User: The target is a DUF551 domain-containing protein from Cronobacter sakazakii: MEWIKCSERMPPDETPVLVNFNGEPRIGEIRWDHPTNEESYQSFRYWDCPYNDGQSWEVFDITHWMPLPAMPAE

The starting antibody Fv, numbered sequentially along each chain, is: VH: QVQLKESGPGLVAPSQSLSITCTVSGFSLTDKIVHWVRQPPGKGLEWLGVIYPNGDTDYNSALMSRLSINRDNSKSQVFLKLNSLQTDDTAIYYCARFSVGGTPFKAYWGQGTLVTVSA VL: DIQMTQSPASLSASVGETVTITCRASENIRGEVAWYQHKQGKSPQLLVYNANILAEGVPSRFSGSGSGTQFSLKINSLQPEDFGSYYCQHYQTAPLTFGGGTKLEIK

Structure prediction before any mutation:
Amino acid sequence: MEWIKCSERMPPDETPVLVNFNGEPRIGEIRWDHPTNEESYQSFRYWDCPYNDGQSWEVFDITHWMPLPAMPAE
Amino acid sequence: QVQLKESGPGLVAPSQSLSITCTVSGFSLTDKIVHWVRQPPGKGLEWLGVIYPNGDTDYNSALMSRLSINRDNSKSQVFLKLNSLQTDDTAIYYCARFSVGGTPFKAYWGQGTLVTVSA
Amino acid sequence: DIQMTQSPASLSASVGETVTITCRASENIRGEVAWYQHKQGKSPQLLVYNANILAEGVPSRFSGSGSGTQFSLKINSLQPEDFGSYYCQHYQTAPLTFGGGTKLEIK
Repeated sequence: MEWIKCSERMPPDETPVLVNFNGEPRIGEIRWDHPTNEESYQSFRYWDCPYNDGQSWEVFDITHWMPLPAMPAE
Repeated sequence: QVQLKESGPGLVAPSQSLSITCTVSGFSLTDKIVHWVRQPPGKGLEWLGVIYPNGDTDYNSALMSRLSINRDNSKSQVFLKLNSLQTDDTAIYYCARFSVGGTPFKAYWGQGTLVTVSA
Repeated sequence: DIQMTQSPASLSASVGETVTITCRASENIRGEVAWYQHKQGKSPQLLVYNANILAEGVPSRFSGSGSGTQFSLKINSLQPEDFGSYYCQHYQTAPLTFGGGTKLEIK
């Protein structure tokens, strides 16, 4: 398995992946914040931690990602 | 308060090396990315490169053979080095931070430092 | 790398006129665009982010629009302080490239 540089290719939206946060592996996913009002606002992109409520990172705080390994057979 | 301030040599001869220091305050270099941008006289803004919180760097491909970005976290300083200077490297050099994914988005710029490359 | 093609490169207008500056991205960047005003001797000043959201303290005569690959900055009722240079910038991924700029001059 190989770390992928975010500047080369980002993971698919809303897909949990391993991220390298300052040398520590974490689980994160790229998400777009909800529109707060009508068509006048566009979504904001950020890293969300799906297993740690309220945890998020700015886009460029994460430089590398890797797909999560497949679940064990059986 | 987030602040960035550049300090550079002013005048430098061609073929020499340029070194500019960006001193930051209000955040840690291990937490946030820092970018370098320059503007040659009469021309547009040119992105030069970036140093990430983990110390990795990315550079403008046209300059990457001459350009390096380093830092000293204990002094809150980022360094830009550009080798083999040419007269068209004359520019105002900025360090900047862009809070992508922050709410609201913010752009923090240093005040810029003019570097003139002249014989 | 994502390229930002900005037009026009220069523009002459009178106080009170309305002007529009455009940027085209070489690939879909949704709304990850900022617009800056840059006056001689000063740092770039953020006007608009996320394509259409005004930055704090920016007069309402400025507005941004667009998504995907096509973006615009509109300045209604030009004031003397609005003359200077304007830049779009994408921030989807490094390098965070700028448009070529628009120099807005008094007619």

Advisor: All structures and outcomes here are computed predictions, untested by experiment.

User: What does VH Lys32Met + VH Pro53Phe + VL Arg30Thr do?

Advisor: VH Lys32 forms salt bridges with target Glu58 and Asp61, VH Pro53 rests against Asp61, and VL Arg30 lies on target Trp32. Predicted binding is far weaker, and the mutant cannot be placed reliably. Losing a positive charge beside two acids is a plausible cause, though the swaps cannot be separated.

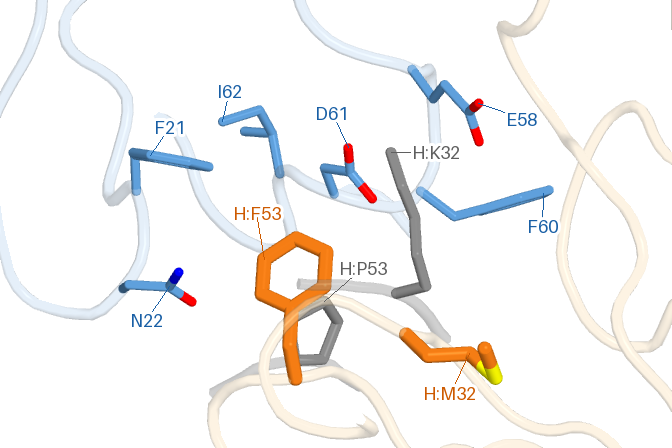
VH Pro53Phe and Lys32Met are overlaid on the earlier pose near target Phe21, Glu58 and Asp61, with old side chains gray, new ones orange and the target blue. Here and below, any dashes link polar atoms that lie close in one sampled model; the discussion ignores those that don't recur across predictions.

User: And VH Gly102Pro?

Advisor: This CDR-H3 glycine only grazes target Glu58. The mutant comes out far ahead in the prediction and becomes the best design so far. Proline sits against target Tyr46 and Glu58, while VH Ser99 gains a hydrogen bond to Glu58 and VH Pro104 meets target Phe44. The ring probably both adds contact surface and stiffens the loop in a useful shape.

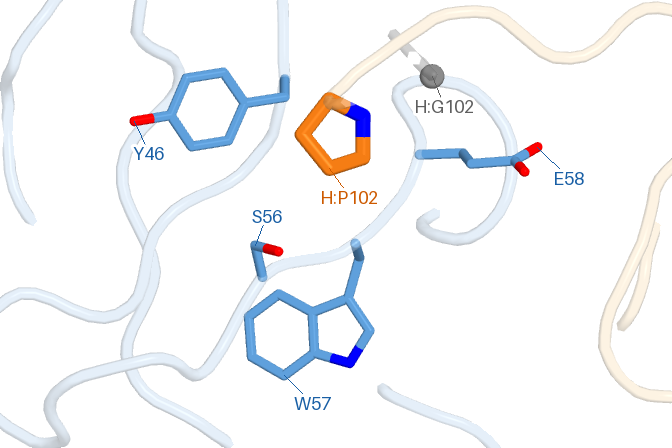
VH Gly102Pro is shown with target Tyr46 and Glu58.

User: What about its neighbor, with VH Gly101Met?

Advisor: Gly101 brushes target Arg45, Tyr46 and Glu58. The swap is predicted to be very harmful, leaving no dependable binding arrangement. There may be no room for a side chain, or the loop may need a backbone bend that glycine allows.

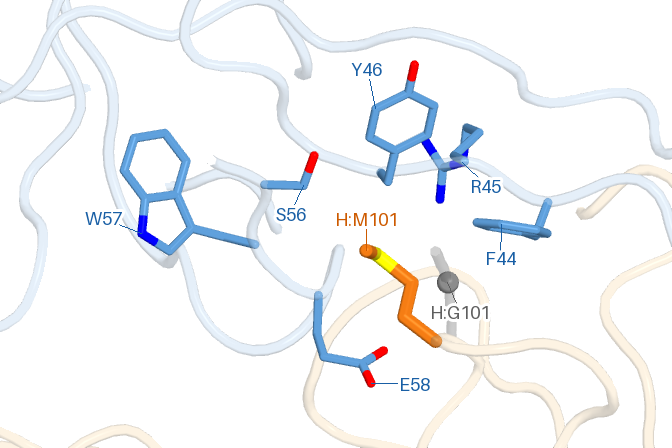
VH Gly101Met appears among target Arg45, Tyr46 and Glu58.

User: How does VH Asp31Leu + VL Asn50Tyr fare?

Advisor: VH Asp31 is in faint contact with target Asn22 and Asp61. VL Asn50 hydrogen-bonds to the backbone of target Gln42 and touches Gln42 and Phe44. The pair is predicted to be harmless but no real help, so it is not kept. Leucine settles against Asn22 and tyrosine turns to target Trp32, perhaps offsetting the contacts given up.

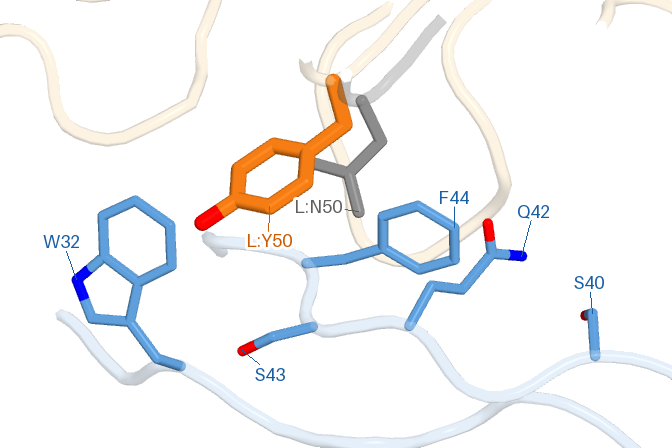
VL Asn50Tyr is drawn with target Trp32, Gln42 and Phe44.

User: What happens with VH Val100Thr?

Advisor: Val100 makes a backbone-to-backbone hydrogen bond with target Val59 and nestles against Val59 and Phe60. Predicted binding is weaker. Threonine keeps those contacts, but VH Ser99 and Pro102 lose hold of target Glu58, and VL Tyr49 leaves target Phe44. Although similar in shape, threonine brings a hydroxyl that probably suits this nonpolar patch poorly.

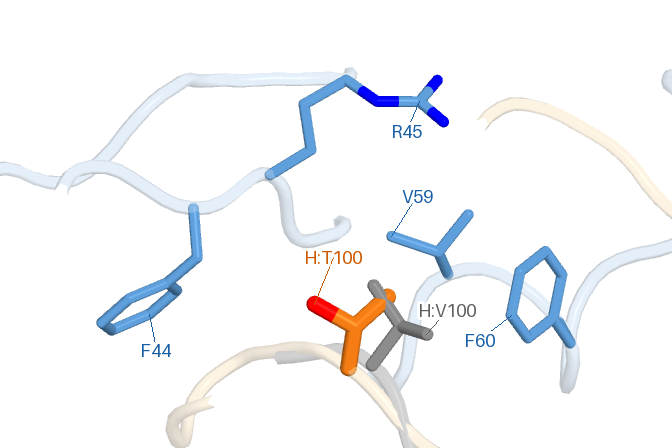
VH Val100Thr sits beside target Val59 and Phe60.

User: And VH Gly101Ala?

Advisor: This adds just a methyl group to the glycine skimming target Arg45, Tyr46 and Glu58. It comes out far behind in the prediction, without a credible pose. Since alanine fares like methionine, the position seems to need glycine itself.

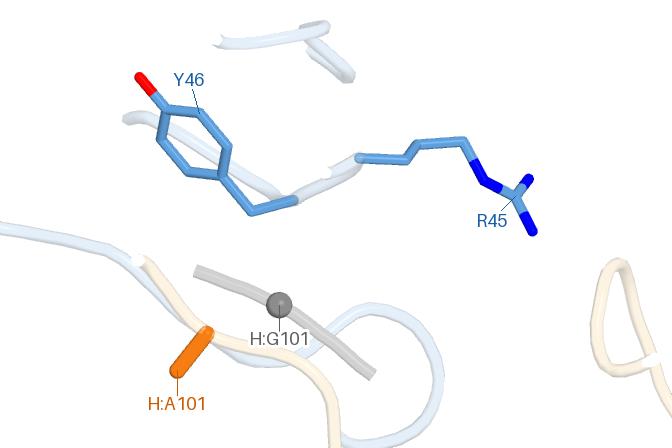
VH Gly101Ala is overlaid on the earlier pose by target Arg45 and Tyr46.

User: What about VH Phe98Met + VL Tyr91Arg?

Advisor: VH Phe98 hardly reaches target Glu58, and VL Tyr91 hydrogen-bonds through its backbone to target Arg45. Predicted binding is much weaker, and the complex is uncertain. The contacts explain little, since arginine has the same backbone. One or both rings may support the antibody's own loops.

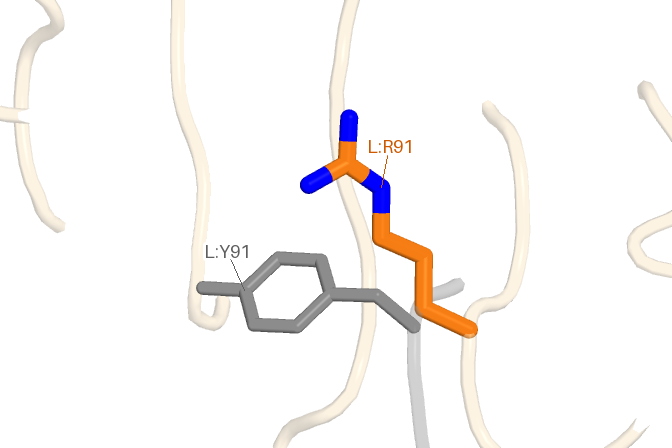
VL Tyr91Arg is overlaid on the earlier pose, with no target residue near enough to draw.

User: What does VH Gly101Leu + VL Thr93Asp do?

Advisor: VH Gly101 lies by target Arg45, Tyr46 and Glu58, and VL Thr93 grazes Arg45 and Phe60. The combination is predicted to be very harmful, with no reliable placement. Replacing the glycine could account for that alone, so little is learned about the aspartate.

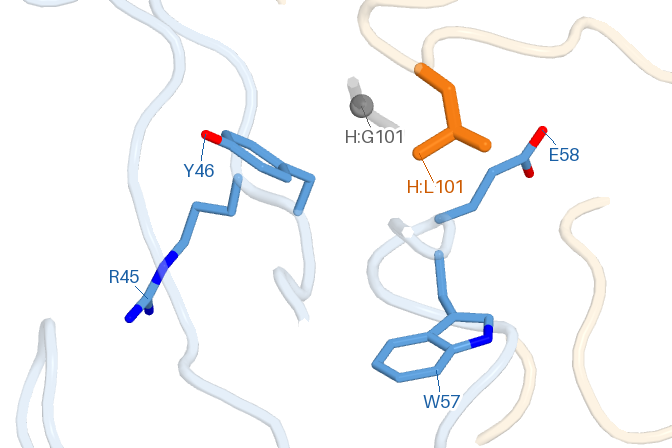
VH Gly101Leu is shown with target Arg45, Tyr46 and Glu58.

User: How about VL Gly31Leu + VL Tyr49Arg + VL Ala51Ser?

Advisor: Gly31 and Ala51 lightly touch target Gln42, while Tyr49, in the framework, leans on target Phe44. The mutant comes out behind in the prediction. None of the new residues holds a consistent target contact, and VL Asn50 also loses Phe44. Removing an aromatic partner for Phe44 may contribute, though no swap is isolated.

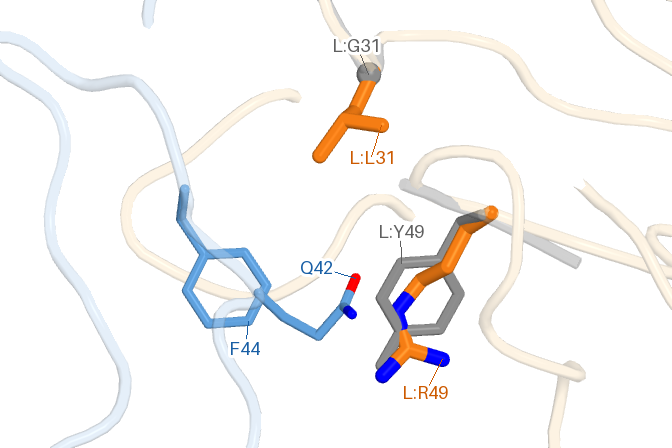
VL Tyr49Arg and Gly31Leu appear with target Gln42 and Phe44.

User: And VH Pro53Ile + VL Gly31His?

Advisor: VH Pro53 rests against target Asp61, and VL Gly31 just reaches target Gln42. Predicted binding is stronger, making this the best design so far. Isoleucine touches target Phe21 as well as Asp61. Histidine lies against target Trp32 and Tyr41 and hydrogen-bonds to the Ser43 backbone, as suits a polar aromatic ring.

Elsewhere, VH Asp58 gains a salt bridge to target Lys5 and VL Ala51 meets Tyr41, while VH Lys32 loses its Asp61 contacts and its packing against target Glu58. Either swap, or both, could supply the gain.

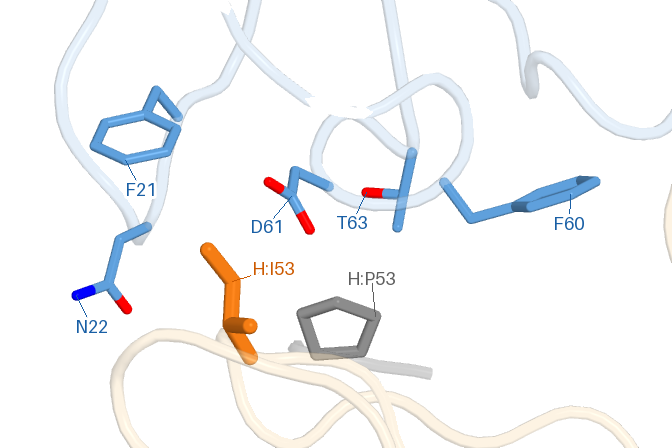
VH Pro53Ile is drawn with target Phe21, Asn22 and Asp61.

User: What does VH Gly101His do in this design?

Advisor: The glycine now skims target Phe44 along with Arg45, Tyr46 and Glu58. Predicted binding is far weaker, with no trustworthy pose. A polar ring does no better than nonpolar side chains, again suggesting a constraint of space or backbone shape.

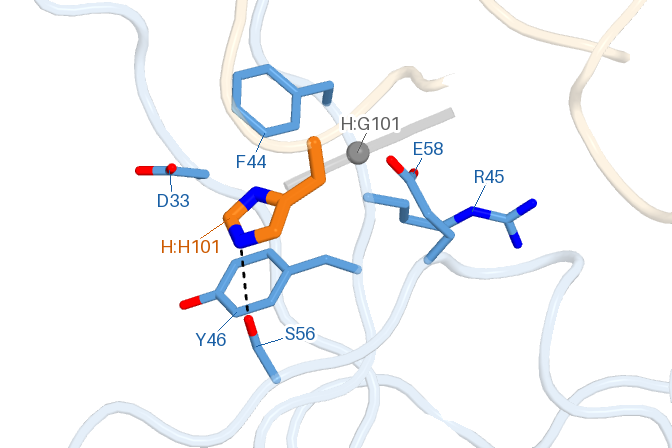
VH Gly101His is shown among target Phe44, Arg45, Tyr46 and Glu58.

User: And VH Val100Asp?

Advisor: Valine still hydrogen-bonds to the backbone of target Val59 and covers Val59 and Phe60. The swap is predicted to be very harmful, and no clear complex emerges. A negative charge on a nonpolar patch flanked by target Glu58 and Asp61 probably costs more than threonine's hydroxyl.

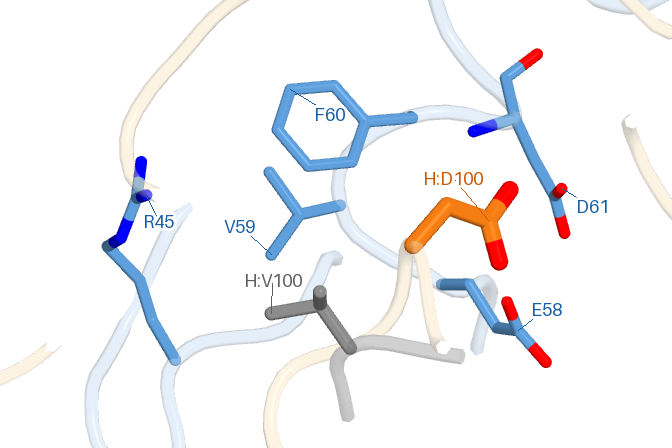
VH Val100Asp is overlaid on the earlier pose near target Glu58, Val59, Phe60 and Asp61.

User: What about VH Asp58Glu + VH Phe98Ile + VH Val100Gly?

Advisor: Asp58 pairs with target Lys5, Phe98 grazes target Glu58, and Val100 holds target Val59 and Phe60. The mutant comes out far behind in the prediction and cannot be positioned with confidence. Losing valine's nonpolar side chain is a likely cause, although the other swaps may contribute.

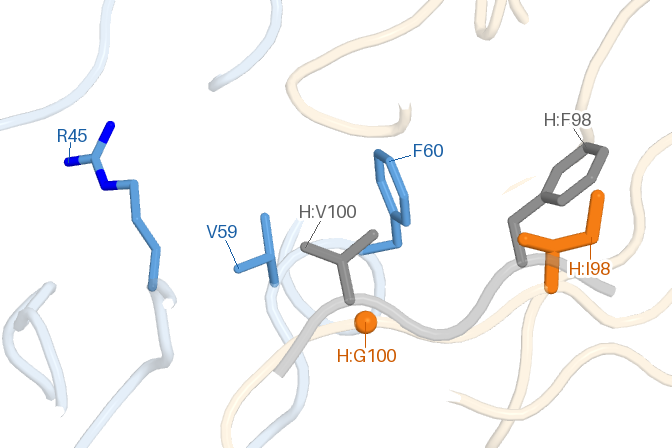
VH Val100Gly and Phe98Ile appear with target Arg45, Val59 and Phe60.

User: How does VH Gly101Ala + VH Phe105Tyr + VL Glu32Arg fare?

Advisor: VH Gly101 brushes target Phe44, Arg45, Tyr46 and Glu58, and VH Phe105 grazes Phe44. VL Glu32 touches target Trp32 and forms a salt bridge with Arg45. Predicted binding is much weaker, with no settled pose. Arginine would be expected to repel Arg45, but the alanine was very damaging alone, so the other swaps cannot be judged.

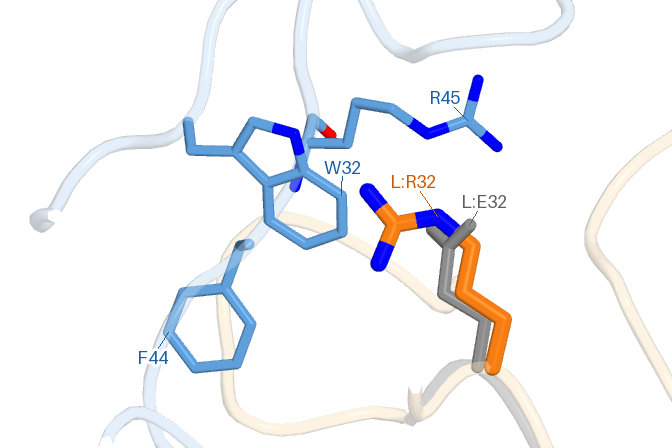
VL Glu32Arg is overlaid on the earlier pose beside target Trp32, Phe44 and Arg45.

User: What happens with VL Arg30Val + VL His31Gln?

Advisor: Both old residues lie against target Trp32, and His31 also touches Tyr41 and hydrogen-bonds to the Ser43 backbone. The pair is predicted to be harmful. Valine retains Trp32, but glutamine only skims target Tyr41 and Gln42, and VL Asn50, Ala51 and Asn52 lose contacts with Tyr41. New contacts from VH Ile53 to target Asn22 and VH Arg97 to target Glu58 evidently do not compensate. The histidine ring may help seat this region, though valine could share the blame.

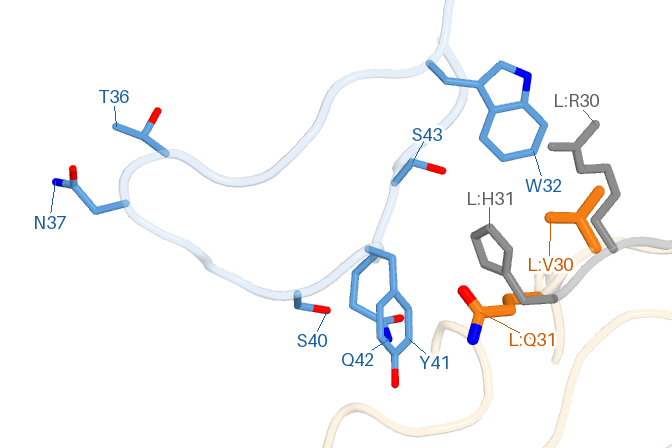
VL His31Gln and Arg30Val are drawn with target Trp32, Tyr41, Gln42 and Ser43.

User: And VL Arg30Tyr + VL Asn52Ala + VL Ala94Ile?

Advisor: Arg30 lies on target Trp32, Asn52 touches target Tyr41, and Ala94 scarcely reaches target Ser7 and Phe60. The mutant comes out ahead in the prediction and is carried forward. Tyrosine keeps Trp32, alanine keeps Tyr41, and isoleucine now presses against Phe60. VL His31 fits closer to target Ser43, while VH Asn54 loses its hydrogen bond to target Thr63. Better coverage of the aromatic rings may explain the gain, but no single swap can be credited.

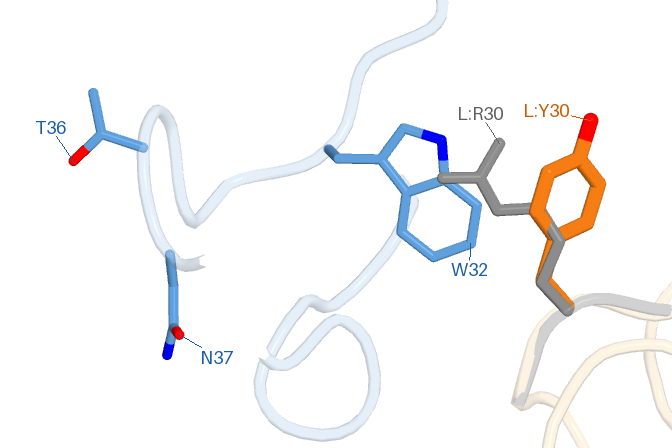
VL Arg30Tyr is shown with target Trp32, Thr36 and Asn37.

User: Which design is best overall, and what does this target want?

Advisor: The best combines VH Pro53Ile + VH Gly102Pro + VL Arg30Tyr + VL Gly31His + VL Asn52Ala + VL Ala94Ile. Its modelled interface is confident, and its predicted binding is far stronger than at the start: VH: QVQLKESGPGLVAPSQSLSITCTVSGFSLTDKIVHWVRQPPGKGLEWLGVIYINGDTDYNSALMSRLSINRDNSKSQVFLKLNSLQTDDTAIYYCARFSVGPTPFKAYWGQGTLVTVSA VL: DIQMTQSPASLSASVGETVTITCRASENIYHEVAWYQHKQGKSPQLLVYNAAILAEGVPSRFSGSGSGTQFSLKINSLQPEDFGSYYCQHYQTIPLTFGGGTKLEIK

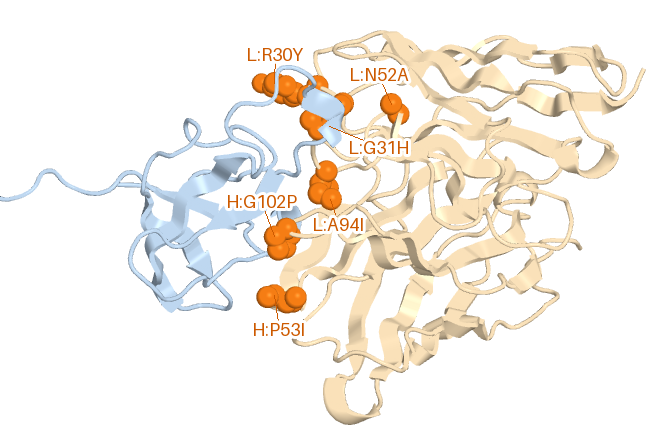
The whole final complex shows the target in pale blue, the binder in pale orange and the changed side chains as orange spheres.

The clearest preferences in the predictions lie in CDR-H3: nonpolar valine at VH 100 against target Val59 and Phe60, glycine at VH 101, and proline at VH 102 against target Tyr46 and Glu58.

With less certainty about individual residues, they favor covering the target's aromatic rings. Phe60 takes VH Ile33, VL Ile94 and VL Leu96, while Phe44 takes VH Pro104 and VL Tyr49. Trp32 takes VL Tyr30 and His31, and that histidine joins VL Asn50 in hydrogen-bonding to the backbone between target Ser40 and Ser43. The favored design also matches charges, pairing VH Lys32 with target Glu58, VH Asp58 with target Lys5, and VL Glu32 with target Arg45.

The predictions argue most firmly against a side chain at VH 101 and a polar or acidic residue at VH 100. Removing those charge partners, or the rings at VH 98, VL 49 and VL 91, also looks risky, though such swaps appear only in combinations.